# Reshaping a nanobody against RNF133

Our target was the PA domain of the rat E3 ubiquitin-protein ligase RNF133.

Target sequence: SSILKRVAGVVVPPEGKIQNACDPNTSFILPRNKEPWIALIERGGCAFTQKIKVASENGARGVIIYNFPGTGNQVFPMSHQAFEDIVVVMIGNVKGMEILHLI

Starting nanobody, numbered sequentially: QVQLVESGGGLVQPGGSLRLSCAASGFTSSILESYWVRQAPGKGPEWLSHMDSDDGSTKYTDSVKGRFTISRDNAKNTLYLQMNSLKPDDTAVYYCVALIFGGRLILYWGQGTQVTVSS

Every structure here, and every gain, loss or tie, was computed rather than measured.

## Step 1: Binder positions 99 and 105

We began in CDR3, changing leucine 99 and leucine 105 to tyrosine. Leu99 had touched target Ile99; Leu105 had paired backbones with target Val11 and rested against Val11, Ile99 and Ile103.

With these substitutions, the binder was predicted to bind less avidly than the starting design, our first reference. No reliable pose emerged. Perhaps the polar-tipped rings suited this aliphatic surface poorly.

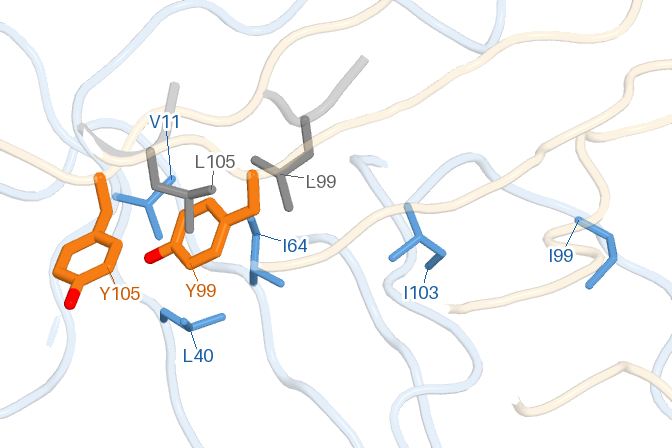
Leucines 99 and 105 to tyrosine near target Val11, Ile99 and Ile103, with old side chains gray, new ones orange and target residues blue. Each close-up shows one of several predicted models, with close polar atoms joined by dashes; the description keeps to bonds found in a majority of the models.

## Step 2: Binder positions 50 and 54

In CDR2, we changed histidine 50 to tyrosine and aspartate 54 to leucine. His50 had touched target Val75, while Asp54 had bridged to target Lys95, close to the like-charged Glu98.

Predicted engagement fell, and the placement became uncertain. Leucine may have been unwelcome among those charges, though either substitution could have been responsible.

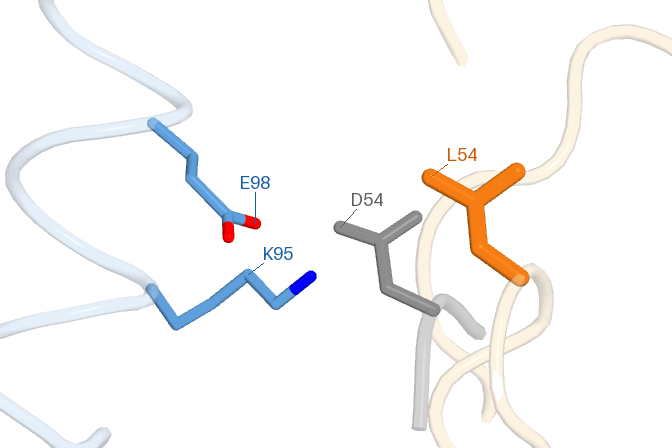
Aspartate 54 to leucine, with target Lys95 and Glu98.

## Step 3: Binder positions 53 and 106

Next came serine 53 to arginine and isoleucine 106 to valine. Ser53 had grazed target Lys95, and Ile106 had lain against target Gly9 and Val10.

Modelled affinity seemed to stay where it was. Arg53 formed a salt bridge with target Glu98, but the shorter Val106 kept no lasting contact, so gains and losses may have cancelled. We kept the reference.

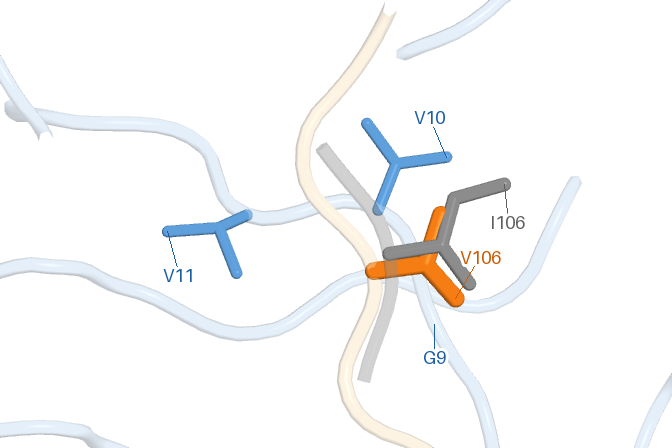
Isoleucine 106 to valine, with target Gly9, Val10 and Val11.

## Step 4: Binder positions 33 and 54

We tried glutamate 33 to glutamine, in CDR1, and aspartate 54 to asparagine. Both acids had met target Lys95, Glu33 through packing and Asp54 through a salt bridge.

Introducing the amides left predicted affinity about unchanged, and neither was kept. In a shifted pose, Gln33 still touched Lys95 and Asn54 hydrogen-bonded to target Glu98. Relief from repulsion plausibly offset the lost bridge.

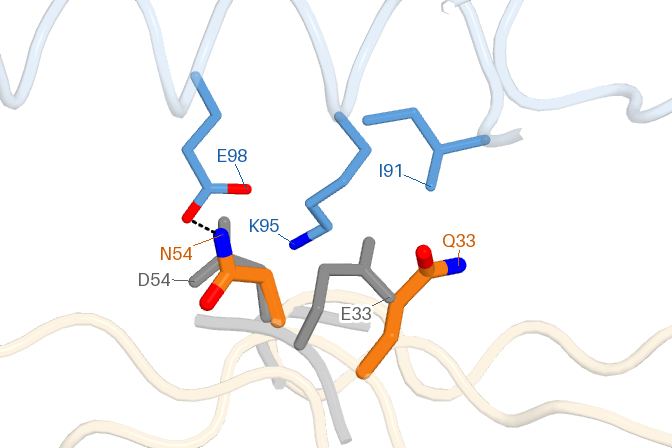
Glutamate 33 to glutamine and aspartate 54 to asparagine, with target Lys95 and Glu98.

## Step 5: Binder position 104

We then changed arginine 104 to phenylalanine. The arginine had leaned on target Val10 and formed a salt bridge with target Glu35.

With phenylalanine, the binder was expected to hold less tightly, and it found no convincing pose. An uncharged ring could not replace that bridge, a likely reason.

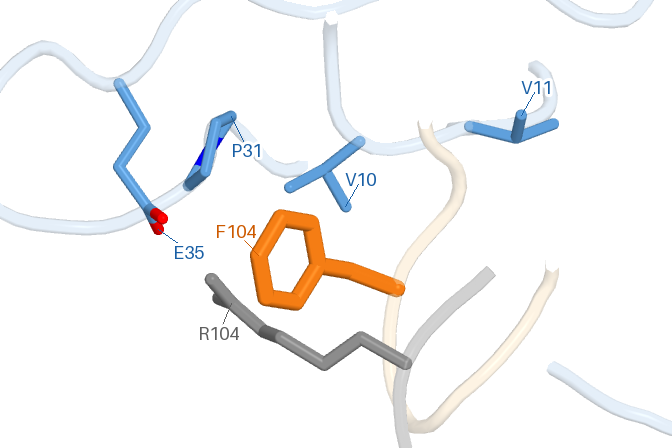
Arginine 104 to phenylalanine, laid onto the earlier pose, with target Val10 and Glu35.

## Step 6: Binder positions 52 and 105

Here we combined aspartate 52 to serine with leucine 105 to lysine. Asp52 had bonded to target Asn73 and Lys95; Leu105 had occupied the hydrophobic patch around target Val11.

The computed effect was weaker engagement, with no dependable pose. Removing a salt bridge and putting charge on an oily surface could each have hurt.

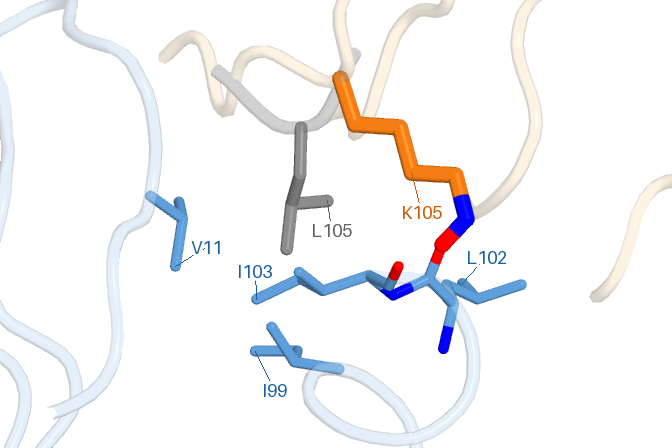
Leucine 105 to lysine, with target Val11, Ile99, Leu102 and Ile103.

## Step 7: Binder positions 50 and 105

We paired histidine 50 to phenylalanine with leucine 105 to tyrosine. The old residues had touched target Val75 and the Val11 patch, respectively.

This appeared to leave predicted affinity lower, again without a settled placement. Tyr105 had now featured in two setbacks, suggesting a poor fit, although it was never tested alone.

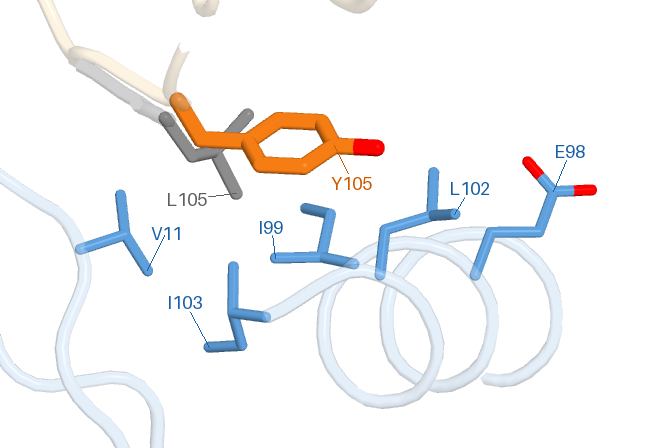
Leucine 105 to tyrosine, with target Val11, Ile99, Leu102 and Ile103.

## Step 8: Binder positions 55 and 105

Next were aspartate 55 to serine and leucine 105 to isoleucine. Asp55 had made no persistent contact, while Leu105 had touched target Val11, Ile99 and Ile103.

Introducing them increased predicted affinity, giving us a new reference. Ser55 remained free. Ile105 kept the backbone bond and packed against target Val11, Ile99 and Leu102. Isoleucine's branching favors extended backbones, which may have suited pairing with the target's strand.

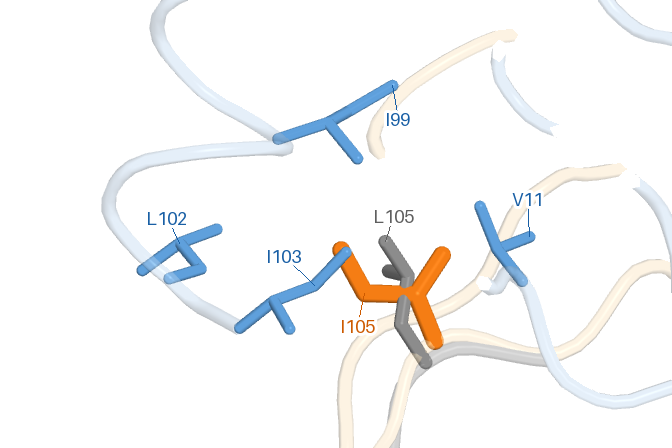
Leucine 105 to isoleucine, with target Val11, Ile99, Leu102 and Ile103.

## Step 9: Binder position 105

We changed isoleucine 105 back to leucine, at its seat against target Val11, Ile99 and Leu102.

With leucine restored, the binder was predicted to bind less avidly, and its pose became doubtful. Ser55 alone therefore seemed insufficient for the previous gain, and Ile105 stayed.

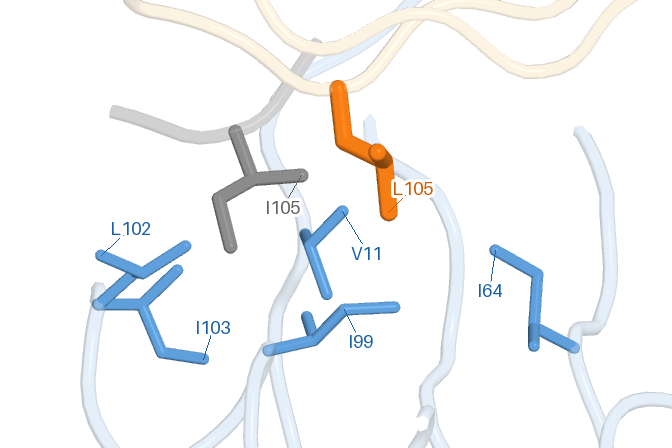
Isoleucine 105 to leucine, with target Val11, Ile99 and Leu102.

## Step 10: Binder position 33

Then came glutamate 33 to aspartate. Glu33 had rested against target Lys95 without a salt bridge.

Modelled engagement improved, and this became the reference. The pose shifted, and Asp33 both touched Lys95 and bridged to it. The shorter side chain presumably placed its charge better.

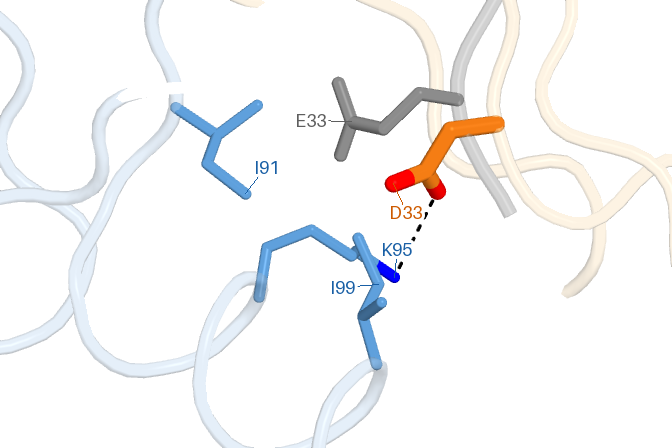
Glutamate 33 to aspartate, with target Ile91, Lys95 and Ile99.

## Step 11: Binder position 107

We changed leucine 107 to isoleucine. Leu107 had paired backbones with target Gly9 and touched target Ile38.

Predicted affinity seemed about level, so the reference stood. Yet CDR3 slid along the target's strand: Ile107 paired with Val7 and reached Val87 and Val89, while binder Ile105 switched from Val11 to Gly9. The two alignments were apparently comparable.

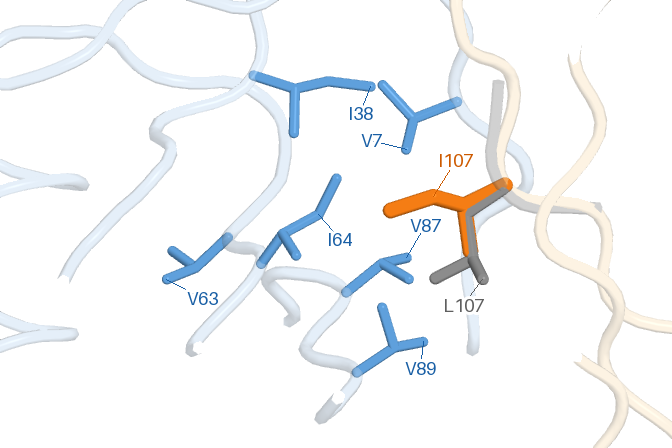
Leucine 107 to isoleucine, the old binder laid onto the new pose, with target Val7, Ile38, Val87 and Val89.

## Step 12: Binder positions 33 and 107

We tried aspartate 33 to threonine and leucine 107 to lysine. Asp33 had bridged to target Lys95, and Leu107 had touched target Ile38.

Introducing these sharply decreased predicted affinity and left no trustworthy pose. The lost bridge, a charge among hydrophobic residues, or both could explain it.

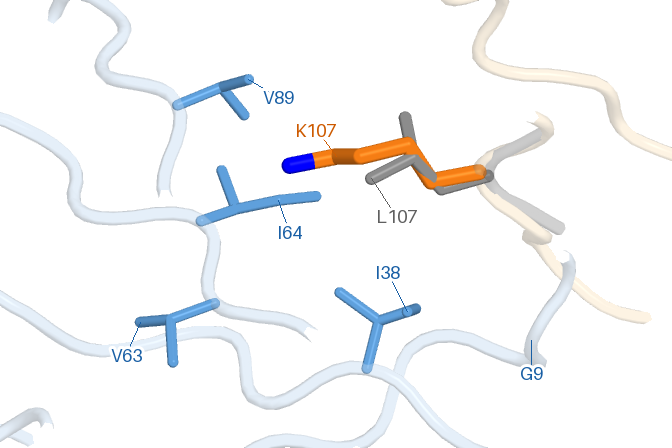
Leucine 107 to lysine, laid onto the earlier pose, with target Gly9, Ile38 and Val89.

## Step 13: Binder positions 32 and 106

Next we changed leucine 32 to isoleucine and isoleucine 106 to aspartate. Leu32 had brushed target Lys95; Ile106 had lain over target Ala8 and Gly9.

With this pair, the binder was expected to bind more avidly, and it became the reference. Ile32 packed against Lys95 and bonded to it through its backbone. Asp106 still touched Ala8 and hydrogen-bonded to Gly9's backbone. Either new bond may have helped.

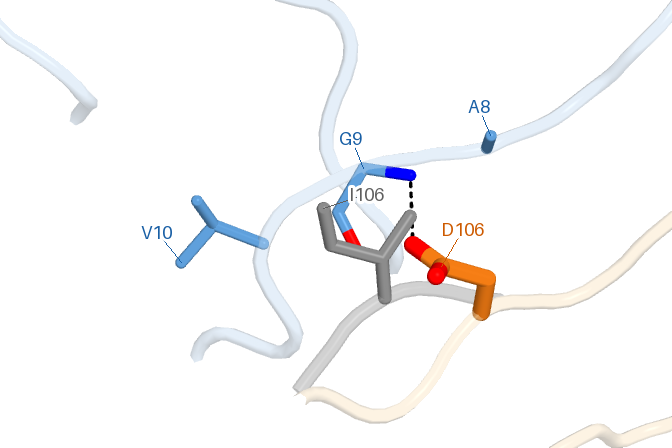
Isoleucine 106 to aspartate, with target Ala8, Gly9 and Val10.

## Step 14: Binder positions 53 and 107

We combined serine 53 to isoleucine with leucine 107 to isoleucine. Ser53 had scarcely reached target Lys95, and Leu107 had touched target Ile38 and Val89.

Computed engagement rose, and we carried both forward. Ile53 made no stable contact. As the pose shifted, Ile107 paired with target Val7 and packed against Val87 and Val89, and binder Asp54 replaced Asp33 in bridging to Lys95. Since Ile107 alone had been neutral, the gain may have depended on Ile53 or the preceding substitutions.

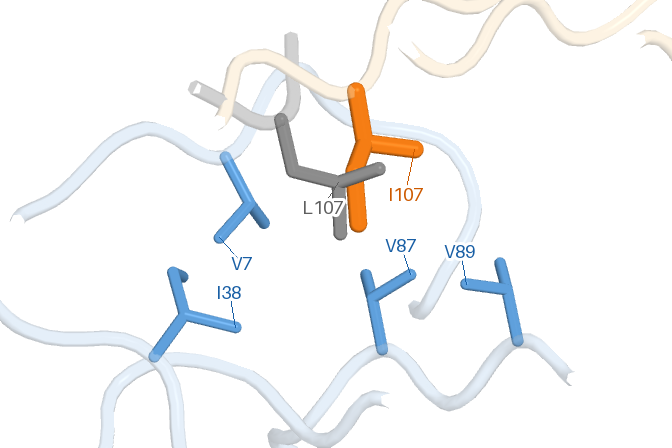
Leucine 107 to isoleucine, with target Val7, Val87 and Val89.

## Step 15: Binder positions 106 and 107

We changed aspartate 106 to asparagine and isoleucine 107 to methionine. In this reference, Asp106 had bridged to target Arg6, and Ile107 had paired with target Val7.

Predicted affinity appeared far lower. The strand slipped: Asn106 bonded to target Val10's backbone, while Met107 paired with target Gly9 and touched Ile38 and Ile64. Losing the charge and the branching together may have undone the alignment.

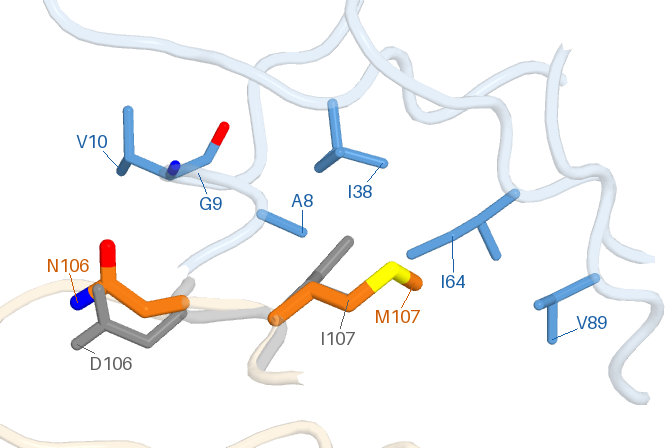
Aspartate 106 to asparagine and isoleucine 107 to methionine, the old binder laid onto the new pose, with target Gly9, Val10, Ile38 and Ile64.

## Step 16: Binder positions 105 and 106

We tried isoleucine 105 to tryptophan and aspartate 106 to leucine. Ile105 had paired with target Gly9 and nestled against Val11, Ile38 and Ile64, while Asp106 had held target Arg6.

Introducing them decreased modelled affinity. In a shifted pose, Trp105 kept the backbone bond but exchanged Ile38 and Ile64 for target Ile99, and Leu106 merely touched target Ala8. Altered packing or the missing bridge probably cost the design.

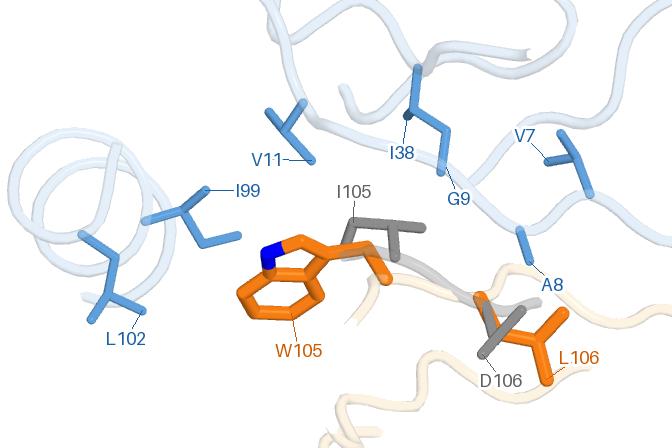
Isoleucine 105 to tryptophan and aspartate 106 to leucine, with target Ala8, Gly9, Val11 and Ile99.

## Step 17: Binder positions 55 and 105

We changed serine 55 to tyrosine and isoleucine 105 to arginine. Ser55 had by now settled against target Asn73, and Ile105 against target Val11, Ile38 and Ile64.

With these, the binder was predicted to bind far less avidly, with no credible pose. Burying arginine's charge was a plausible cause, though Tyr55 may have contributed.

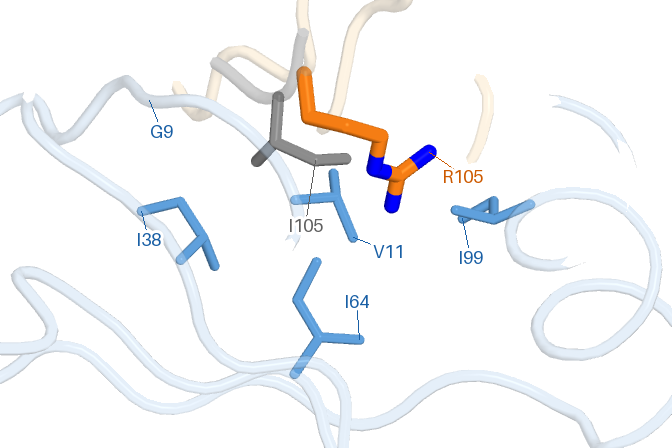
Isoleucine 105 to arginine, laid onto the earlier pose, with target Val11, Ile38 and Ile64.

## What this target wanted

The best design came from step 14, carrying Ile32, Asp33, Ile53, Ser55, Ile105, Asp106 and Ile107. It was predicted to bind far better than the start, with a confidently modelled interface.

Final sequence: QVQLVESGGGLVQPGGSLRLSCAASGFTSSIIDSYWVRQAPGKGPEWLSHMDIDSGSTKYTDSVKGRFTISRDNAKNTLYLQMNSLKPDDTAVYYCVALIFGGRIDIYWGQGTQVTVSS

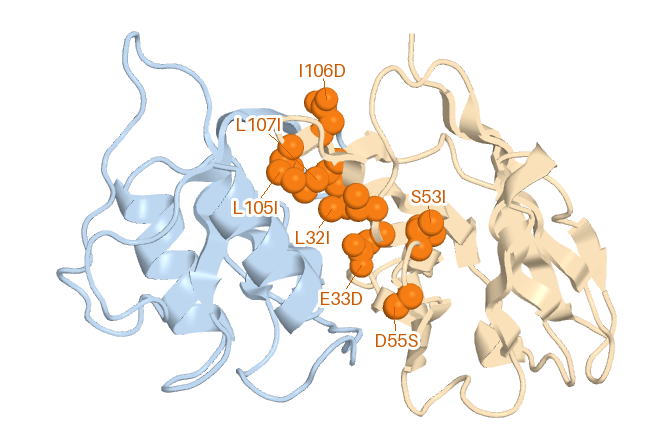
The final complex, with the target pale blue, the binder pale orange and side chains differing from the start as orange spheres.

The predictions favored a CDR3 strand paired with target Val7 and Gly9. Branched isoleucines at binder positions 105 and 107 met the hydrophobic surface, with Asp106 between them facing target Arg6. Binder Phe101 covered the target's helix at Ile99, Leu102 and Ile103, while binder Tyr35 and Trp47 packed against target Val89.

They also favored acids near target Lys95, ultimately binder Asp52 and Asp54, and aspartate over glutamate at position 33. They disfavored phenylalanine in place of Arg104 and, though only in paired substitutions, aromatics at 50 or 105, positive charge at 105 or 107, and removing the charge from Asp106.